# A nanobody against a Morganellaceae bacteriophage protein

The binder covers a patch of strands and loops on its target, a bacteriophage protein from Morganellaceae. The patch is largely nonpolar, with a few charged side chains.

Target sequence: MLVEITLSPIPNQTTSFTIGTDLIDLTLESRLGNIFATVQKNGEYLVCNRICRNLSYICRWLVFVDIEGNTDPQYTGLGSRYKLVWNDEI

Starting nanobody (VHH): EVQLLESGGGEVQPGGSLRLSCAASGFTVSNSWMHWYRQAPGKQREWVSTILTSGSTSYAESVKGRFTISRDNAKNTLYLQMSSLRAEDTAVYYCARTYFSRVVRIVWGQGTLVTVKP

The two are predicted to dock like this:
């Protein structure tokens, strides 16, 4: 199952969502034109300050997709141009 | 084998309408992210529209309000309804699928030509 994660086009945000019985905490921080992700699953860190690249998975399941081109995510396009997906299909 | 086959292109007058179709095989359209892109002569391919698995749709600013993306699950077919066509809409239109596996890929159709006569 593909789950789209709702994001706001702002430089820094923290959001939480549930996948099955798992609570995922996601922090996105913008630095020098790049987005960095910190992801927790049920309180356990999966990745810390991982740079986000187009079409490259973060923490195994999480991936940004630029639907308009082939660029890495920028905060101004979060939630629109840059879609974030949790891919539950192994 | 995954395949995307576009049809419905042709010549049309400015202000006219066309509906493009993309017949899919080897996967289920409603369970995929589906897109339309276009490429005008001498230009780079540009994004037109996307429909997500949720049914949520989005559009390039240049086509918003004039084009509508949709799908028919029974026919496993993606559509692009184009209205109020302009000369700048002349392009080869491509159906595309974002393929979520260990490596995220975009699968392309062969394209269908839309010509808006000046």
């Amino acid at each position: 199952m593909l789950v789209e994660i709702t994001l706001s086009p702002i430089p820094n945000q923290t959001t939480s969502f549930t996948i099955g019985t798992d609570l995922i905490d996601l922090t996105l921080e913008s630095r020098l034109g790049n987005i960095f992700a910190t992801v927790q699953k049920n309180g356990e860190y999966l990745v810390c300050n991982r740079i986000c690249r187009n079409l490259s998975y973060i923490c195994r399941w999480l991936v940004f997709v630029d639907i308009e081109g082939n660029t890495d995510p920028q905060y101004t396009g979060l939630g629109s141009r840059y879609k974030l997906v949790w891919n539950d299909e192994i | 084998e995954v395949q995307l086959l576009e049809s419905g292109g042709g010549e049309v007058q400015p202000g006219g309408s066309l509906r493009l179709s993309c017949a899919a095989s080897g996967f289920t359209v409603s369970n995929s992210w589906m897109h339309w892109y276009r490429q005008a002569p001498g230009k780079q391919r540009e994004w037109v529209s996307t429909i997500l698995t949720s049914g949520s749709t989005s559009y390039a600013e240049s086509v918003k309000g004039r084009f509508t993306i949709s799908r028919d699950n029974a026919k496993n077919t993606l559509y692009l309804q184009m209205s109020s066509l302009r000369a700048e809409d002349t392009a080869v239109y491509y159906c595309a699928r974002t393929y979520f596996s260990r490596v995220v890929r975009i699968v392309w159709g062969q394209g269908t030509l839309v010509t808006v006569k000046p």

Numbering runs sequentially along each chain, without an antibody scheme. At the start, binder Trp33 in CDR1 rests against target Val65, Ile67, Lys83 and Val85. In CDR3, Phe100 covers target Leu2, Val63, Val65 and Val85, the Ser101 backbone hydrogen-bonds to target Tyr57, and Val104 meets target Leu55, Tyr57 and Val63. Framework Tyr37 and Trp47 both reach target Ile67.

All structures and binding effects here are computed, and however plausible, none has been measured. Each variant carries swaps in the parent sequence, meaning the best binder so far.

## The binding loops and the nonpolar patch

Would you expect Leu52Val/Ser58Thr/Phe100Arg to help this binder engage the target?

No, it is predicted to hinder engagement severely, and no reliable pose emerges. CDR2 residues Leu52 and Ser58 only graze the target, whereas Phe100 lies among nonpolar side chains. Burying a charge there is a likely problem, though the swaps are not separated.

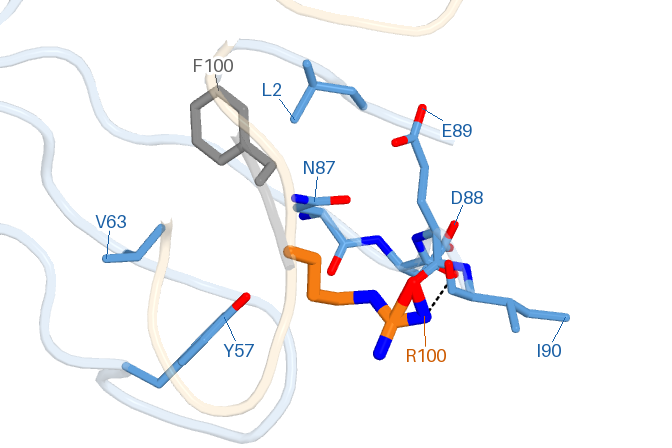
Phe100Arg near target Leu2, Val63 and Asn87, with the old side chain gray, the new one orange and target residues blue. These views use one predicted model apiece and draw its polar contacts as dashes; the text follows the consensus of the predictions, so the two can differ.

Would you expect Trp33Met/Leu52Arg/Ser101Tyr to loosen this binder's hold?

Yes, the modelled hold loosens greatly. The variant gives up the ring lying against target Val65 and Ile67 and adds bulk at two other positions. Its placement is too uncertain to show which change matters.

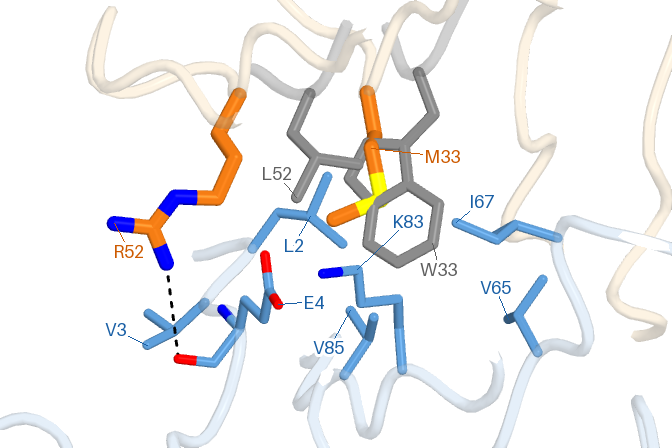
Trp33Met/Leu52Arg beside target Glu4, Ile67, Lys83 and Val85.

Is binding diminished in the Leu52Asn/Val104Met variant?

No, predicted binding is about the same, and the parent sequence stays. Asn52 turns a faint contact into a hydrogen bond with target Glu4, which binder Trp33 now also touches. Met104 keeps valine's partners, as suits another nonpolar side chain. An extra hydrogen bond need not bring a net gain.

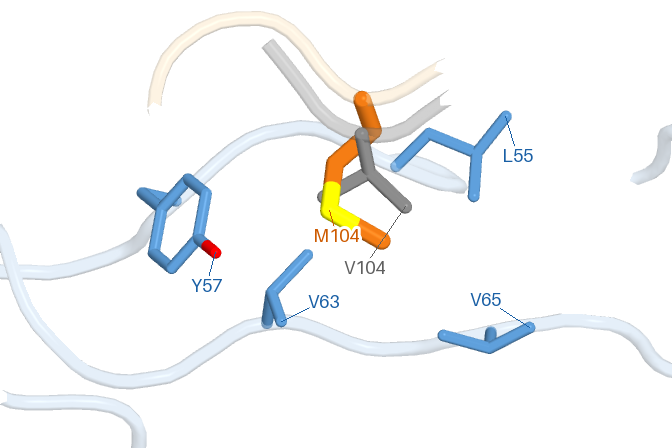
Val104Met among target Leu55, Tyr57 and Val63.

Would Phe100Leu/Arg102Trp/Val104Tyr be preferred over the parent sequence?

No, the parent is predicted to bind far better. Two well-packed CDR3 residues change size, while Arg102, which only brushes target Tyr57, becomes a bulky aromatic. The loop may no longer fit, but there is no dependable pose to confirm this.

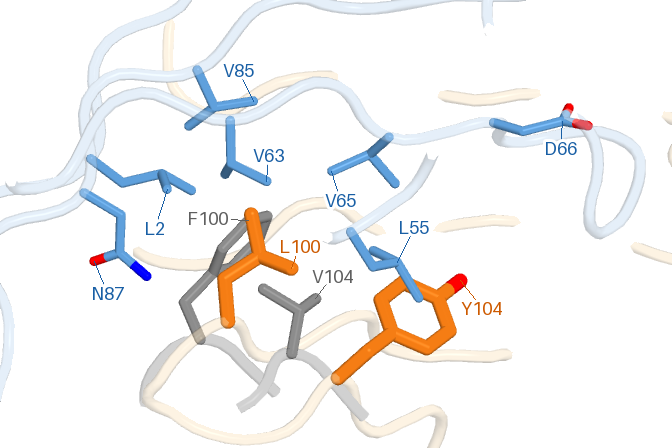
Phe100Leu/Val104Tyr with target Leu2, Leu55, Val63 and Val65.

Should Asn31Asp/Val104Ala help the binder engage the target?

No, it is expected to hinder engagement. Position 31 in CDR1 makes no lasting contact in either form. Ala104 retains target Leu55 but loses Tyr57 and Val63, suggesting that a methyl group is too small here. New contacts from binder His35 and Thr98 do not make up the difference.

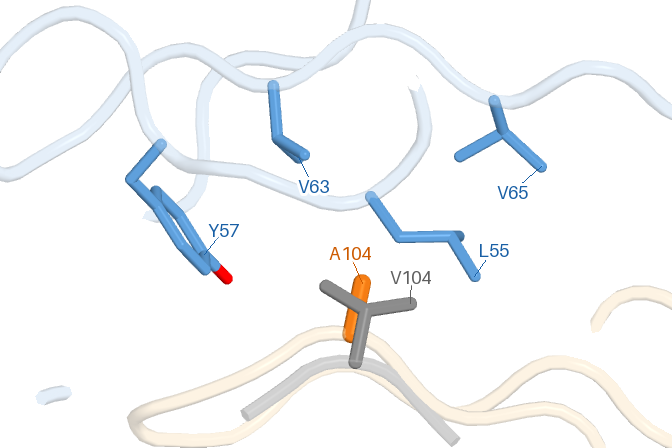
Val104Ala facing target Leu55, Tyr57 and Val63.

Would you expect Thr50Glu/Phe100Arg/Val104Glu to loosen the hold?

Yes, the predicted loss is large, with no trustworthy pose. Thr50 in CDR2 lies just within reach of target Ile67, and the other two residues cover nonpolar surface. All three become charged, probably making it costly to shed their surrounding water.

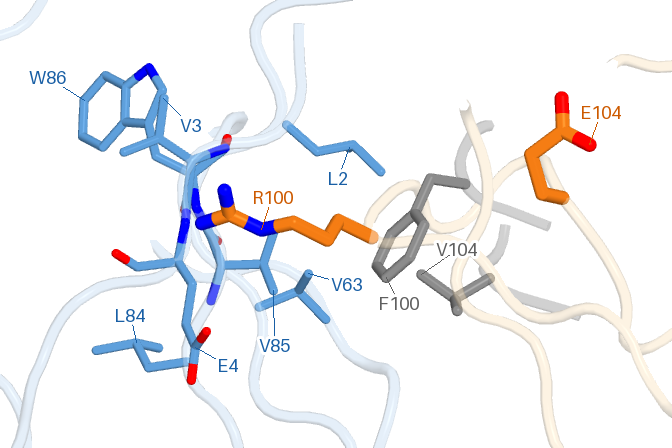
Phe100Arg/Val104Glu laid onto the parent's pose, near target Leu2, Val63 and Val85.

## CDR1 and CDR3 over the target's strands

Is binding diminished in the Trp33Ile/Ser54Tyr variant?

Yes, computed binding is diminished. Ile33 replaces tryptophan's broad contact with a light touch on target Val85, although binder Thr98 gains target Val65. Position 54 in CDR2 has no settled contact before or after, so losing the ring is the likelier cause.

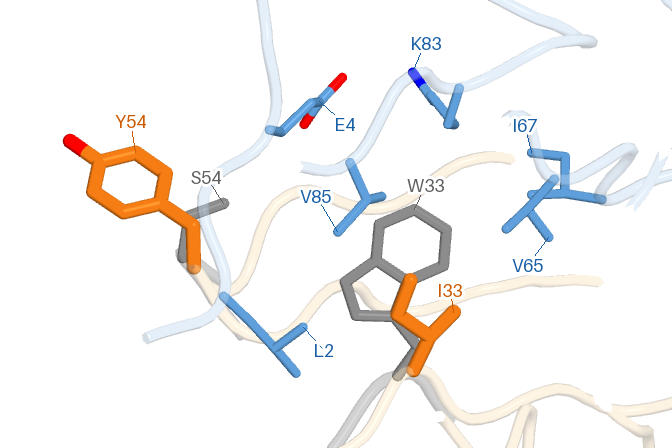
Trp33Ile/Ser54Tyr with target Val65, Ile67, Lys83 and Val85.

Would Trp33Phe be preferred over the parent sequence?

Yes, it is predicted to bind better and becomes the parent sequence. Phe33 keeps target Ile67, Lys83 and Val85 but releases Val65. Binder Thr98 takes up that valine, and binder His35 settles against target Ile67. The smaller ring may let its neighbours approach while preserving a flat packing face.

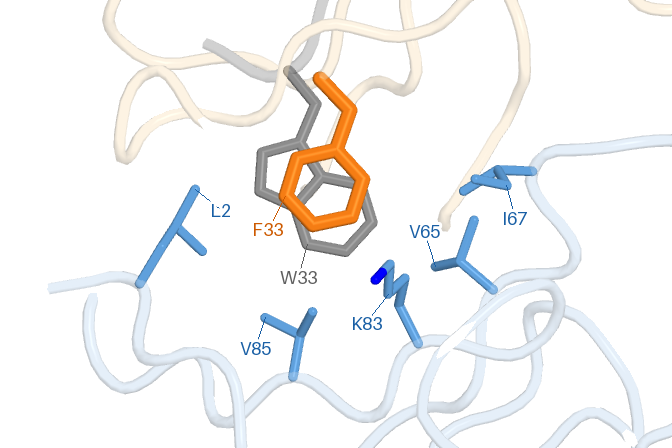
Trp33Phe against target Val65, Ile67, Lys83 and Val85.

Would you expect Phe100Leu to help engagement?

No, it is predicted to hinder it. Leu100 keeps the parent's backbone hydrogen bond to target Asn87 and its contact with Val85, but loses target Leu2, Val63 and Val65. Binder Thr98 and Val104 also lose packing. In this version of the loop, leucine seems to fill the space less well.

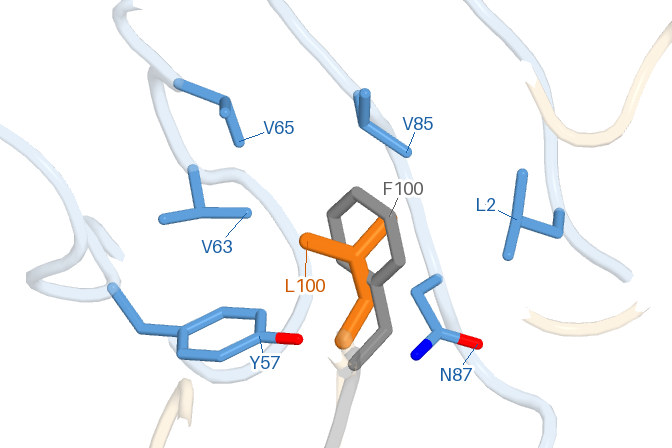
Phe100Leu among target Leu2, Val63, Val65, Val85 and Asn87.

Should Asn31Ser/Phe33Asn/Arg105Gln loosen the binder's hold?

Yes, the modelled hold is much looser, and the pose is uncertain. Asn31 and Arg105 only skim target Leu2 and Leu55, respectively. Suspicion therefore falls on replacing the Phe33 ring with a small polar amide.

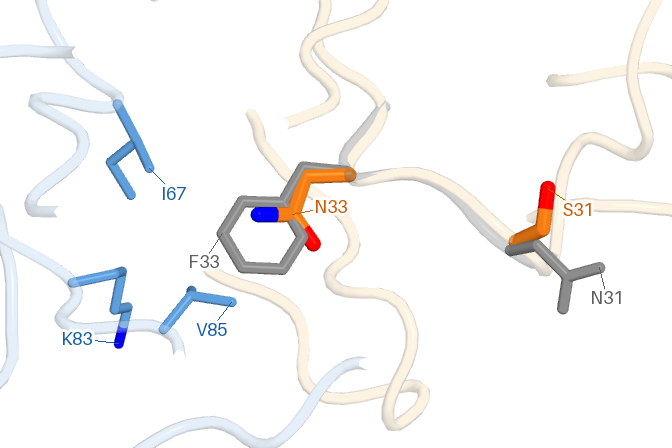
Asn31Ser/Phe33Asn laid onto the parent's pose, with target Ile67, Lys83 and Val85.

Is binding diminished in the Phe33Ser/Thr50Val variant?

Yes, predicted binding falls sharply, leaving no credible pose. Valine is close in shape to Thr50, which rests on target Ile67 in this parent. Serine removes the whole ring at position 33, plausibly the more damaging swap.

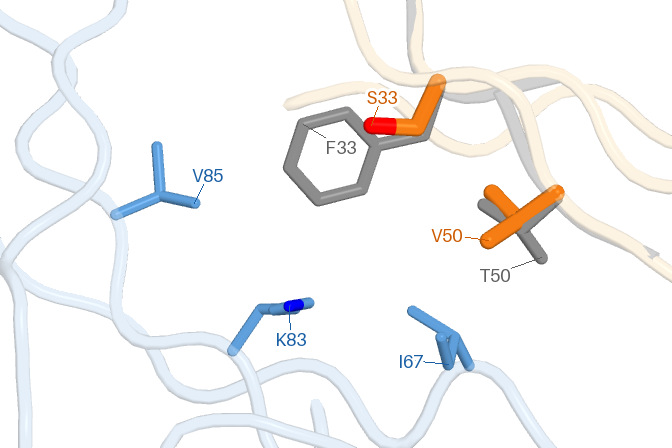
Phe33Ser/Thr50Val laid onto the parent's pose, beside target Ile67, Lys83 and Val85.

Would Thr53Gly/Phe100Met/Ser101Leu be preferred over the parent sequence?

No, the parent is expected to bind far better. Its Thr53 grazes target Leu2, its Phe100 covers the target's valines, and its Ser101 backbone bonds to target Tyr57. Added flexibility and altered CDR3 packing could both contribute, but the variant cannot be placed reliably.

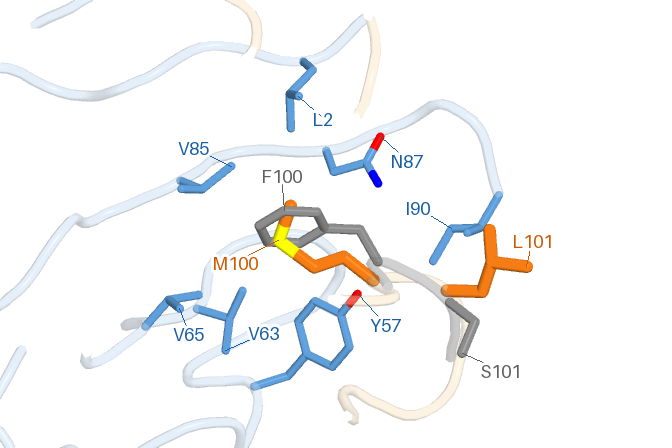
Phe100Met/Ser101Leu near target Tyr57, Val63, Val65 and Asn87.

## CDR2 and the rim

Would you expect Arg102Val to help engagement?

No, predicted engagement seems unaffected, and the swap is not kept. Both side chains lean on target Ile90, which suggests that this CDR3 contact does not need arginine's charge.

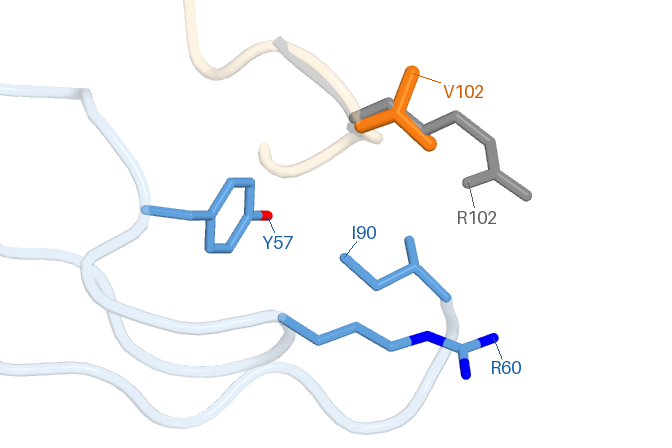
Arg102Val with target Tyr57, Arg60 and Ile90.

Would you expect Thr50His/Thr53Asn to loosen the hold?

Yes, the computed hold loosens greatly. His50 still meets target Ile67, and Asn53 turns a faint contact into a hydrogen bond with the backbone of target Leu2. Binder Phe33 loses target Lys83, but these contacts hardly explain so large a drop.

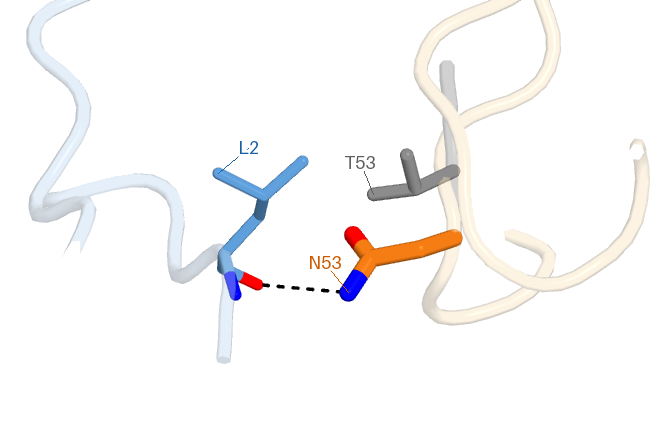
Thr53Asn beside target Leu2.

Is binding diminished in the Leu52Gln/Ser58Ile/Arg102Met variant?

Yes, predicted binding is greatly diminished. Gln52 keeps the parent's packing against target Glu4 and Lys83 and adds a hydrogen bond to the lysine. Ile58 sits more fully on target Ile67, and Met102 retains target Ile90. The contacts leave this result unexplained.

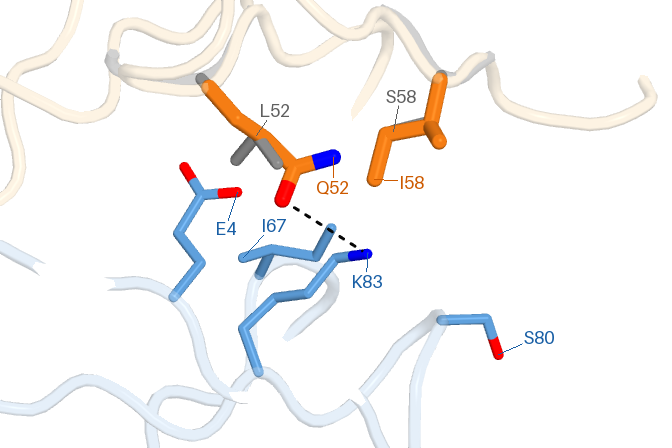
Leu52Gln/Ser58Ile near target Glu4, Ile67 and Lys83.

## Around target Glu4 and Tyr57

Would Phe33Tyr/Ser101Gly be preferred over the parent sequence?

Yes, it is predicted to bind better, and both swaps carry forward. Tyr33 keeps phenylalanine's partners, adds target Val65 and hydrogen-bonds to target Glu4, whose carboxylate suits a hydroxyl donor. Gly101 preserves the backbone bond to target Tyr57. At target Ile67, binder Thr50 gains a hydrogen bond and Leu52 gains packing, while binder His35, Tyr37 and Trp47 lose contacts. Tyrosine offers an appealing explanation, but glycine may contribute too.

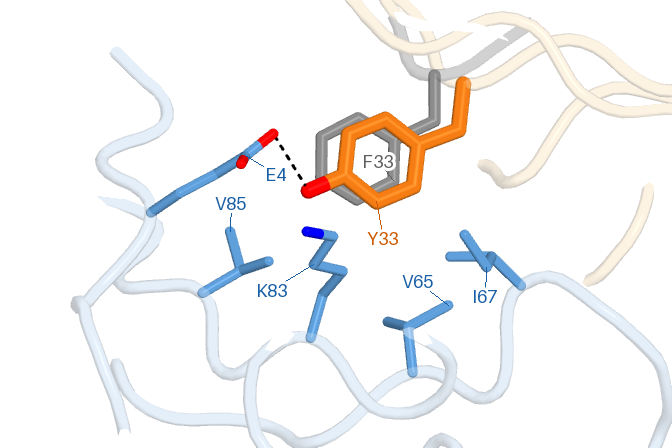
Phe33Tyr among target Glu4, Val65, Ile67, Lys83 and Val85.

Should Val104Pro/Ile106Gln help the binder engage the target?

No, it is expected to hinder engagement. Pro104 holds target Leu55 and Tyr57 but loses Val63, and polar Gln106 scarcely reaches target Leu55, where isoleucine sits firmly. Binder Tyr33 also loses its bond to target Glu4. Thinner packing may outweigh the gains, which include a backbone bond from Phe100 to target Tyr57.

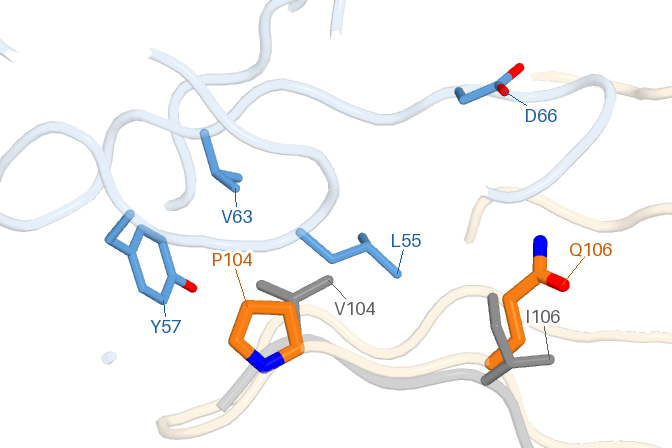
Val104Pro/Ile106Gln beside target Leu55, Tyr57 and Val63.

Would you expect Phe100Leu/Val103Asn/Val104Pro to loosen the hold?

No, the modelled hold tightens, and all three swaps are kept. Leu100 gives up target Val63 and Val85 but lies against Leu2, Val65 and Asn87, and its backbone now bonds to target Tyr57 as well as Asn87. Pro104 retains target Leu55 and Tyr57, while position 103 has no stable contact either way. Leucine and proline each appear in earlier, poorer variants, so their value seems to depend on context. Together with Gly101 and Asn103, they may favor a different loop shape.

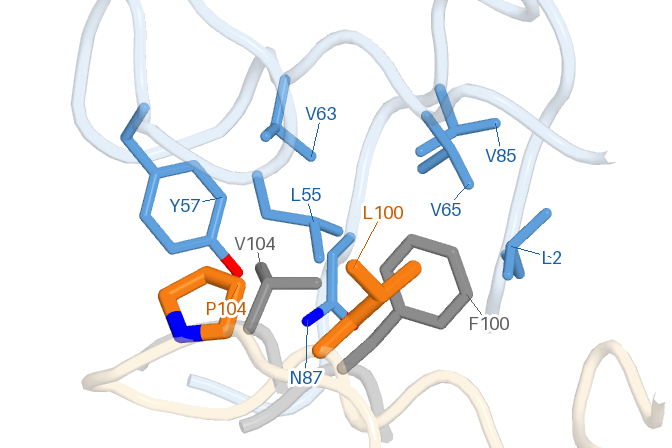
Phe100Leu/Val104Pro with target Leu2, Leu55, Tyr57, Val65 and Asn87.

## The whole interface

The best design carries Trp33Tyr/Phe100Leu/Ser101Gly/Val103Asn/Val104Pro. It is predicted to bind far better than the start, with a confidently modelled interface.

Final sequence: EVQLLESGGGEVQPGGSLRLSCAASGFTVSNSYMHWYRQAPGKQREWVSTILTSGSTSYAESVKGRFTISRDNAKNTLYLQMSSLRAEDTAVYYCARTYLGRNPRIVWGQGTLVTVKP

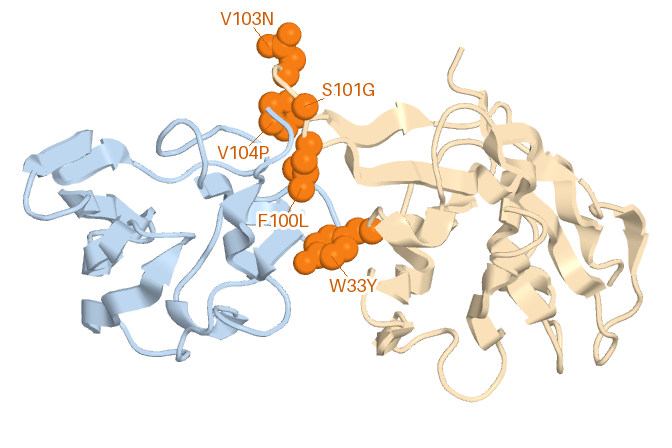
The final complex, with the target pale blue, the binder pale orange and side chains that differ from the start as orange spheres.

The predictions favor an aromatic ring at binder position 33, over target Ile67, Lys83 and Val85. Phenylalanine improves on tryptophan, and the best design's tyrosine also bonds to target Glu4. Every variant lacking a ring here fares worse, though each carries other swaps.

In CDR3, they favor nonpolar side chains at position 100, against target Leu2 and Val65, and at 104 and 106, against target Leu55. Phenylalanine at 100 beats leucine as a lone swap, while leucine succeeds alongside Gly101, Asn103 and Pro104. Backbone hydrogen bonds to target Tyr57 and Asn87 accompany this packing, and binder His35, Trp47, Thr50 and Leu52 gather around target Ile67.

The predictions argue against charges at binder positions 100 and 104, and more tentatively against alanine at 104 or a polar residue at 106. Added CDR2 hydrogen bonds are no guarantee of improvement. The favored binder keeps the nonpolar patch covered, with a CDR3 whose residues suit one another as well as the target.